# Substitutions in a minibinder against a YokE-like PH domain-containing protein

The target was a YokE-like PH domain-containing protein from Lactobacillaceae.

Target sequence: MAKQSTENVERLREIENQMDRAGVSDLFGTKKEVKALPTILDVEETIIYATSGIVGTGTVLVVVTDKRLLFVDRGLIYGTNFREIPFSKINAVNYSTRLLLADISIDNGANTTKIDNVNKKTAPIFVDKLKGAIASFQDNANSPVNASSSNSLADELTKLSGLKDAGILTEDEFNQQKAKLLNN

Starting binder: SPPLIEFKTFDELARYMAALIEKLGFTKLEAYRMAAAVSGYSPDDPEVIEELRQIYDHYERNQ

Modelled complex:
Amino acid sequence: MAKQSTENVERLREIENQMDRAGVSDLFGTKKEVKALPTILDVEETIIYATSGIVGTGTVLVVVTDKRLLFVDRGLIYGTNFREIPFSKINAVNYSTRLLLADISIDNGANTTKIDNVNKKTAPIFVDKLKGAIASFQDNANSPVNASSSNSLADELTKLSGLKDAGILTEDEFNQQKAKLLNN
Amino acid sequence: SPPLIEFKTFDELARYMAALIEKLGFTKLEAYRMAAAVSGYSPDDPEVIEELRQIYDHYERNQ
């Protein structure tokens, strides 16, 4: 119990440091939700960006991590509620600005989630960071090592063989490149 | 017009309005109008006043 409380305090400090380094500057109305993050995030999960806003009638902390979009709401009375949208389910992210405020829209196929009352200066940064995090997540999931072991390798070997047949590569150069592809 | 006060966060802006209300006896509308003016907006622009009301209401809710 005391050891877990100490670990949560240290985890919270690291989370707050990650937010500061990311340039998170306006968590207006969501300080309680930030304190809940140690119990919600995976141990190695990192924060890319965050903002506060209103979803429906409730104040939420909206967090971009290295693998998902989180909506954290401490509720009216007790406990912590959260909802996630996995990056693979986000179809579109947009924002619109007014004079001081902005709205962010996240389309996840069946629904559009609107985050209202976002700081106008924060919304474009949030959208950029979210799009970047989705792209990075997809690139890691589709890396040549993970995704291409059968099809991409076969295509590369076919191209390499064609270069040899055309006389562009010698047999030795072909064998060196072939070994490089198979050992990659 | 150029702002007299540049607020970097909604927390700072809301605390300014709260101080006008709590310490100087402003009504909420007077505080919104003052915040608009010092931020470089027209205190008569209903869109700015409504947005300031939403910011202050959010702050109040979380005190």

All structures and binding outcomes described here were computed predictions, not measurements.

## Helix 3 and the target's R98 and T59

The first candidate carried S39Q/Q54E. Binder S39, in helix 2, had no stable target contact, while Q54, in helix 3, lay against target L101. The pair was predicted to improve binding and became the parent for subsequent substitutions. E54 kept the L101 contact and formed a salt bridge with target R98, whereas Q39 only grazed target L100. Charge pairing was the likelier cause, although neither substitution was made alone.

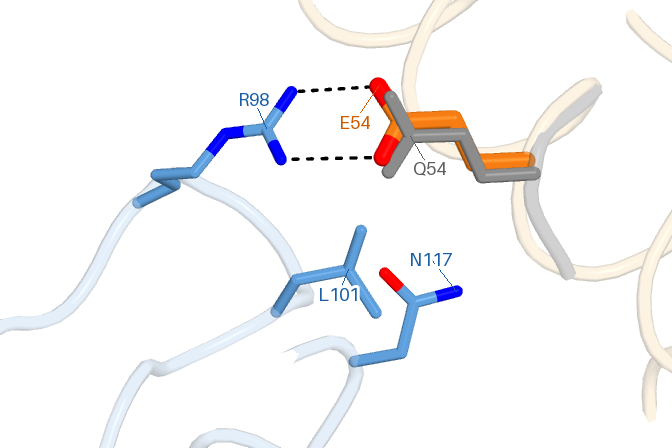
Q54E, with the old side chain gray, the new one orange and target R98, L101 and N117 blue. In every panel, a dashed line is a polar contact in that particular model; the text goes by what most predictions agree on, which may be fewer bonds.

H58Q replaced a helix 3 histidine that touched target F28 and I54 and hydrogen-bonded to target T59. It outperformed the parent in silico and was retained. Glutamine preserved those contacts and added a hydrogen bond to target N117, perhaps because a flexible chain fitted better than a ring.

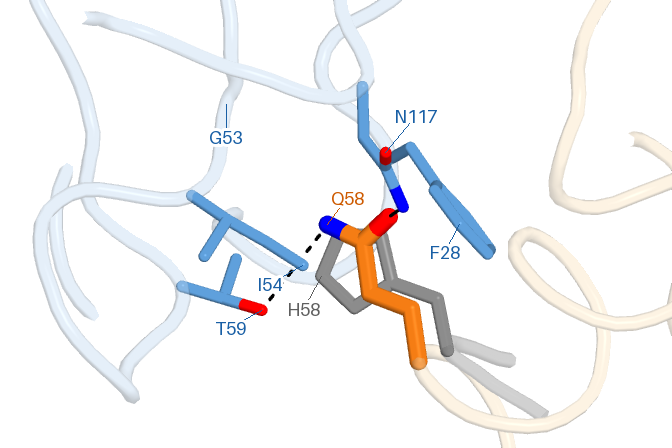
H58Q beside target F28, I54, T59 and N117.

## Around the target's F28 and R98–L101 loop

F10Y/E51M changed two helices. Binder F10, in helix 1, contacted target F28, L101 and N119 and made a backbone hydrogen bond to D26. Binder E51, in helix 3, lay along target R98–L101 and hydrogen-bonded to the backbone of L99, L100 and L101. The candidate was predicted to impair binding severely and was dropped. No reliable bound arrangement emerged. Methionine could not reproduce the carboxylate's hydrogen bonds, a plausible cause, but the tyrosine hydroxyl may also have interfered.

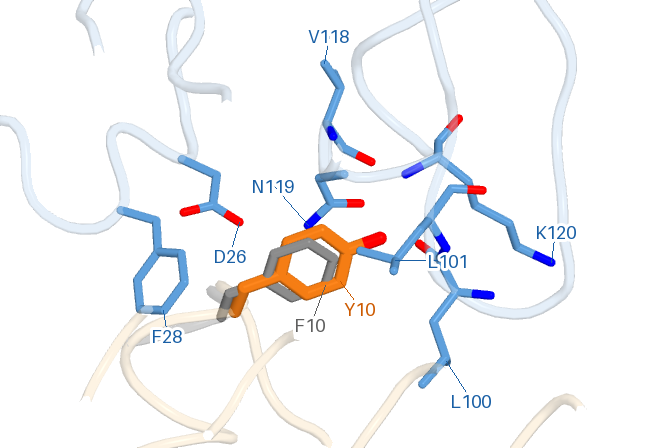
F10Y laid onto the parent's pose, near target D26, F28, L101 and N119.

In E54Y/Y59I, both in helix 3, the outgoing glutamate paired with target R98 and touched L101, and the outgoing tyrosine rested on target F28. This candidate greatly underperformed in silico and was discarded. Binder Y54 met target L101 and N117 without a salt bridge, and binder I59 and I55 both lacked contact with F28. Either loss could have contributed.

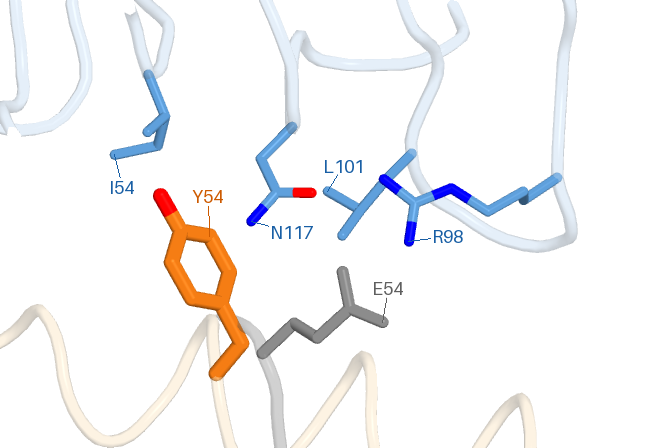
E54Y from the double substitution, with target I54, R98, L101 and N117.

E54Y was then made alone, replacing the partner of target R98 while leaving binder Y59 intact. It was predicted to be very harmful and was not kept. The ring touched target I54, L101 and N117, but the salt bridge disappeared, as did the hydrogen bond from binder Q58 to N117. Aromatic packing apparently could not compensate, and the bulky ring may have displaced Q58.

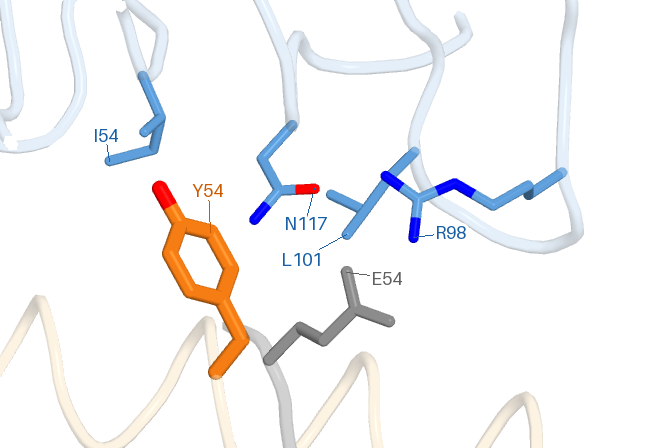
E54Y alone, with target I54, R98, L101 and N117.

F7Q/V48K altered a binder loop residue that brushed target K121 and a helix 3 valine that contacted target L100. The pair was predicted to impair binding sharply and was set aside. Q7 remained marginal, K48 lay against target L99, and binder T9 and I55 lost their contacts with target D26 and L100, respectively. A charge beside the leucines was probably unfavorable, though its effect was not isolated.

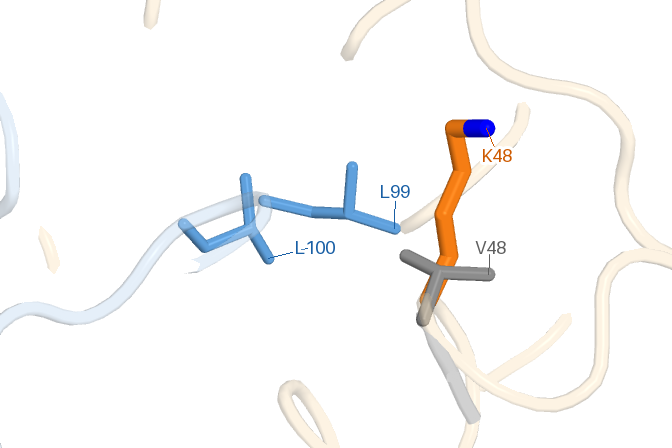
V48K next to target L99 and L100.

I55L reshaped a helix 3 side chain nestled against target F28, L100 and L101. The substitution was predicted to be harmless, and the parent stood. Leucine retained only F28, while binder Y41 gained a hydrogen bond to the backbone of target L99, possibly offsetting the lost packing.

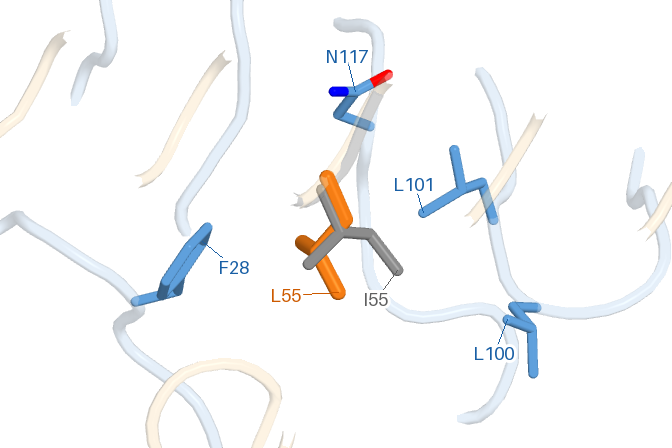
I55L among target F28, L100, L101 and N117.

## Helices 1 and 2 and the contact face of helix 3

E30Q neutralized a helix 2 residue with no persistent target contact. The candidate matched the parent in silico and was not adopted. Glutamine also stayed clear of the target, which probably explained the indifference.

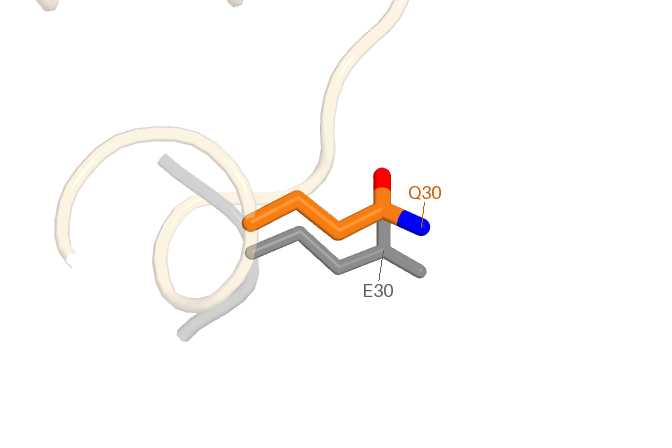
E30Q, with no target residue near enough to draw.

D11V/E54H replaced a helix 1 aspartate touching target F28 and the glutamate paired with target R98. It underperformed badly in silico and was rejected. The binder could not be placed on the target with confidence. Mostly neutral histidine would be a poor partner for arginine, but either substitution might have been responsible.

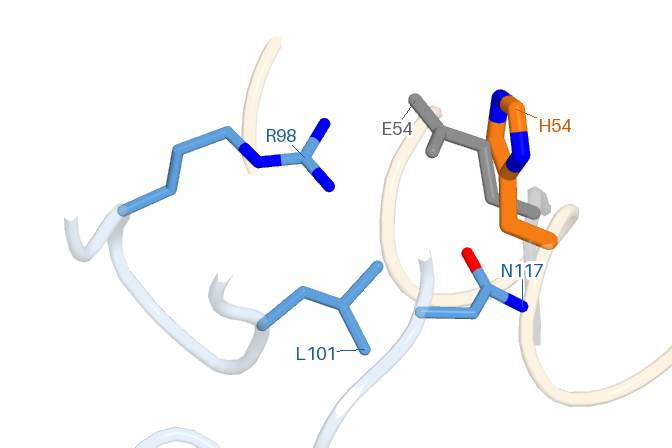
E54H near target R98, L101 and N117.

Q58M exchanged the glutamine that touched target F28 and I54 and hydrogen-bonded to target T59 and N117. Predicted binding was essentially unchanged, so Q58 stayed. Methionine lay against target F28, I54 and N117, and binder E54 picked up a hydrogen bond to N117. A flexible chain reaching N117 may therefore have mattered more here than polarity.

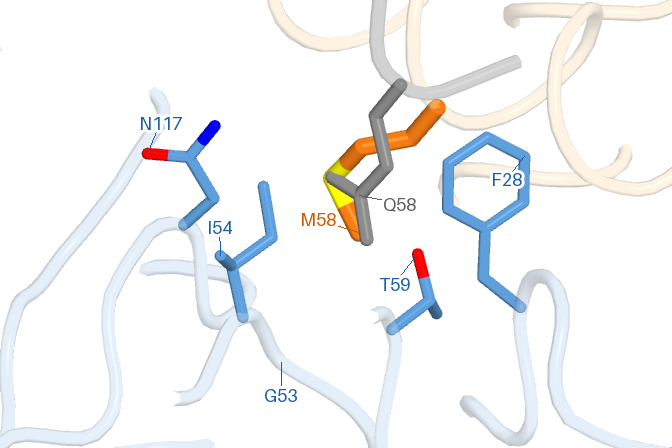
Q58M beside target F28, I54, T59 and N117.

E51R reversed the charge of the binder residue bonded to the backbone of target L99–L101. It was predicted to be highly harmful and was abandoned. No dependable model of the complex resulted. Arginine cannot accept hydrogen bonds from backbone amides and would probably be repelled by target R98.

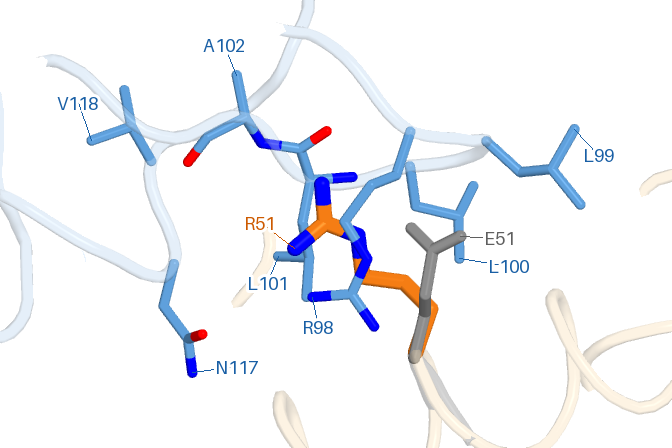
E51R laid onto the parent's pose, with target R98–A102, N117 and V118.

## Along the target's L99, L100 and F28

E47V replaced a helix 3 glutamate lying against target L99. The candidate performed on a par with the parent in silico and was not carried forward. Valine made the same contact, suggesting that the charge was dispensable.

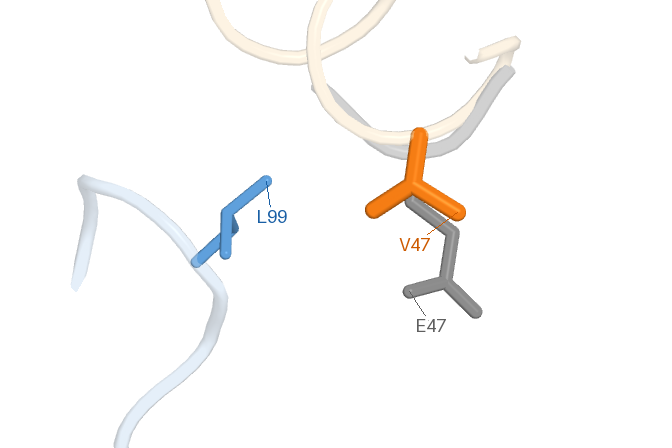
E47V against target L99.

D11V, this time alone, changed the helix 1 aspartate next to target F28. It was predicted to impair binding markedly, and D11 remained. Valine still touched F28, while distant binder N62 lost its hydrogen bond and packing with target T59. The local contacts did not explain so large a penalty, but the result showed that D11V could have accounted for the D11V/E54H outcome.

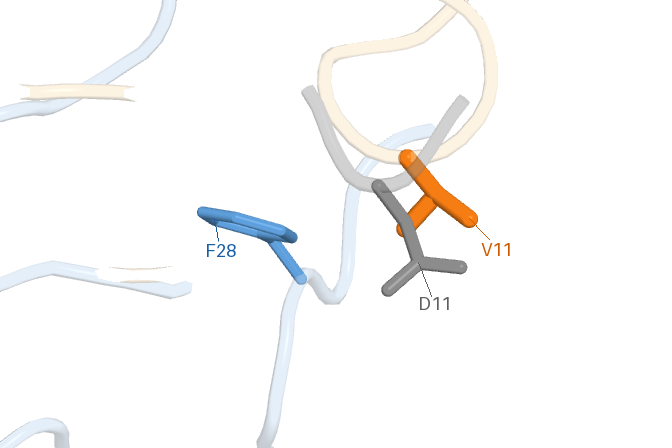
D11V against target F28.

A14S/E51D modified a helix 1 alanine resting on target F28 and shortened the acid bonded to the backbone of target L99–L101. The pair was predicted to be harmless, leaving the parent in place. S14 only skimmed F28, while D51 kept the backbone hydrogen bonds and formed a salt bridge with target R98. The carboxylate thus seemed more important than chain length.

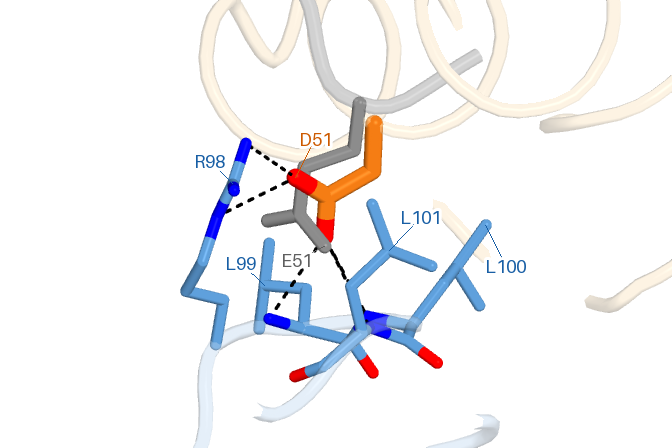
E51D with target R98, L99, L100 and L101.

V48I enlarged the helix 3 valine that contacted target L100. It was predicted to improve binding and was kept. Isoleucine spanned target L99 and L100. Binder Y41 gained contact with L99 and binder F10 with L100, although E51 no longer packed against L100. The extra carbon probably covered the paired leucines more fully.

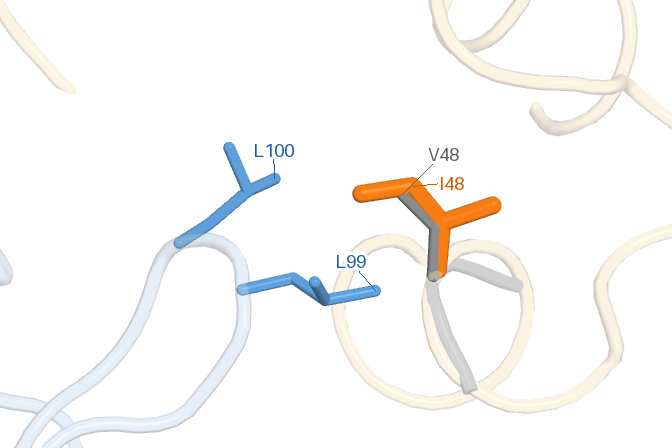
V48I next to target L99 and L100.

## The final interface

The best design carried S39Q/V48I/Q54E/H58Q and far outperformed the starting binder in silico.

Final binder: SPPLIEFKTFDELARYMAALIEKLGFTKLEAYRMAAAVQGYSPDDPEIIEELREIYDQYERNQ

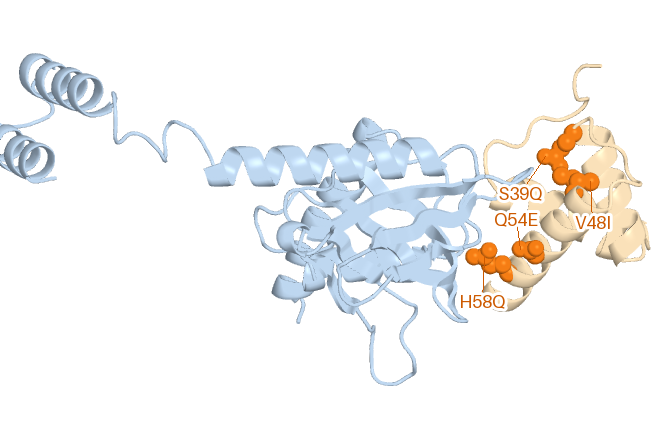
The final complex, with the target pale blue, the binder pale orange and the substituted side chains as orange spheres.

The predictions favored a binder that met the target's R98–L101 loop with both acidic and nonpolar groups. Binder position 51 called for a carboxylate, glutamate or aspartate, to engage the loop backbone, and position 54 did best with glutamate opposite R98. Binder F10, Y41, I48, L52 and I55 covered the loop's leucines, while F10, D11, A14, I55 and Y59 surrounded target F28. A flexible glutamine or methionine suited binder position 58, and positions 30, 47 and 55 tolerated the substitutions tried.

The predictions argued against arginine at binder position 51, tyrosine at 54 and valine at 11. Methionine at 51, lysine at 48 and loss of the ring at 59 also looked risky, but were examined only alongside other substitutions.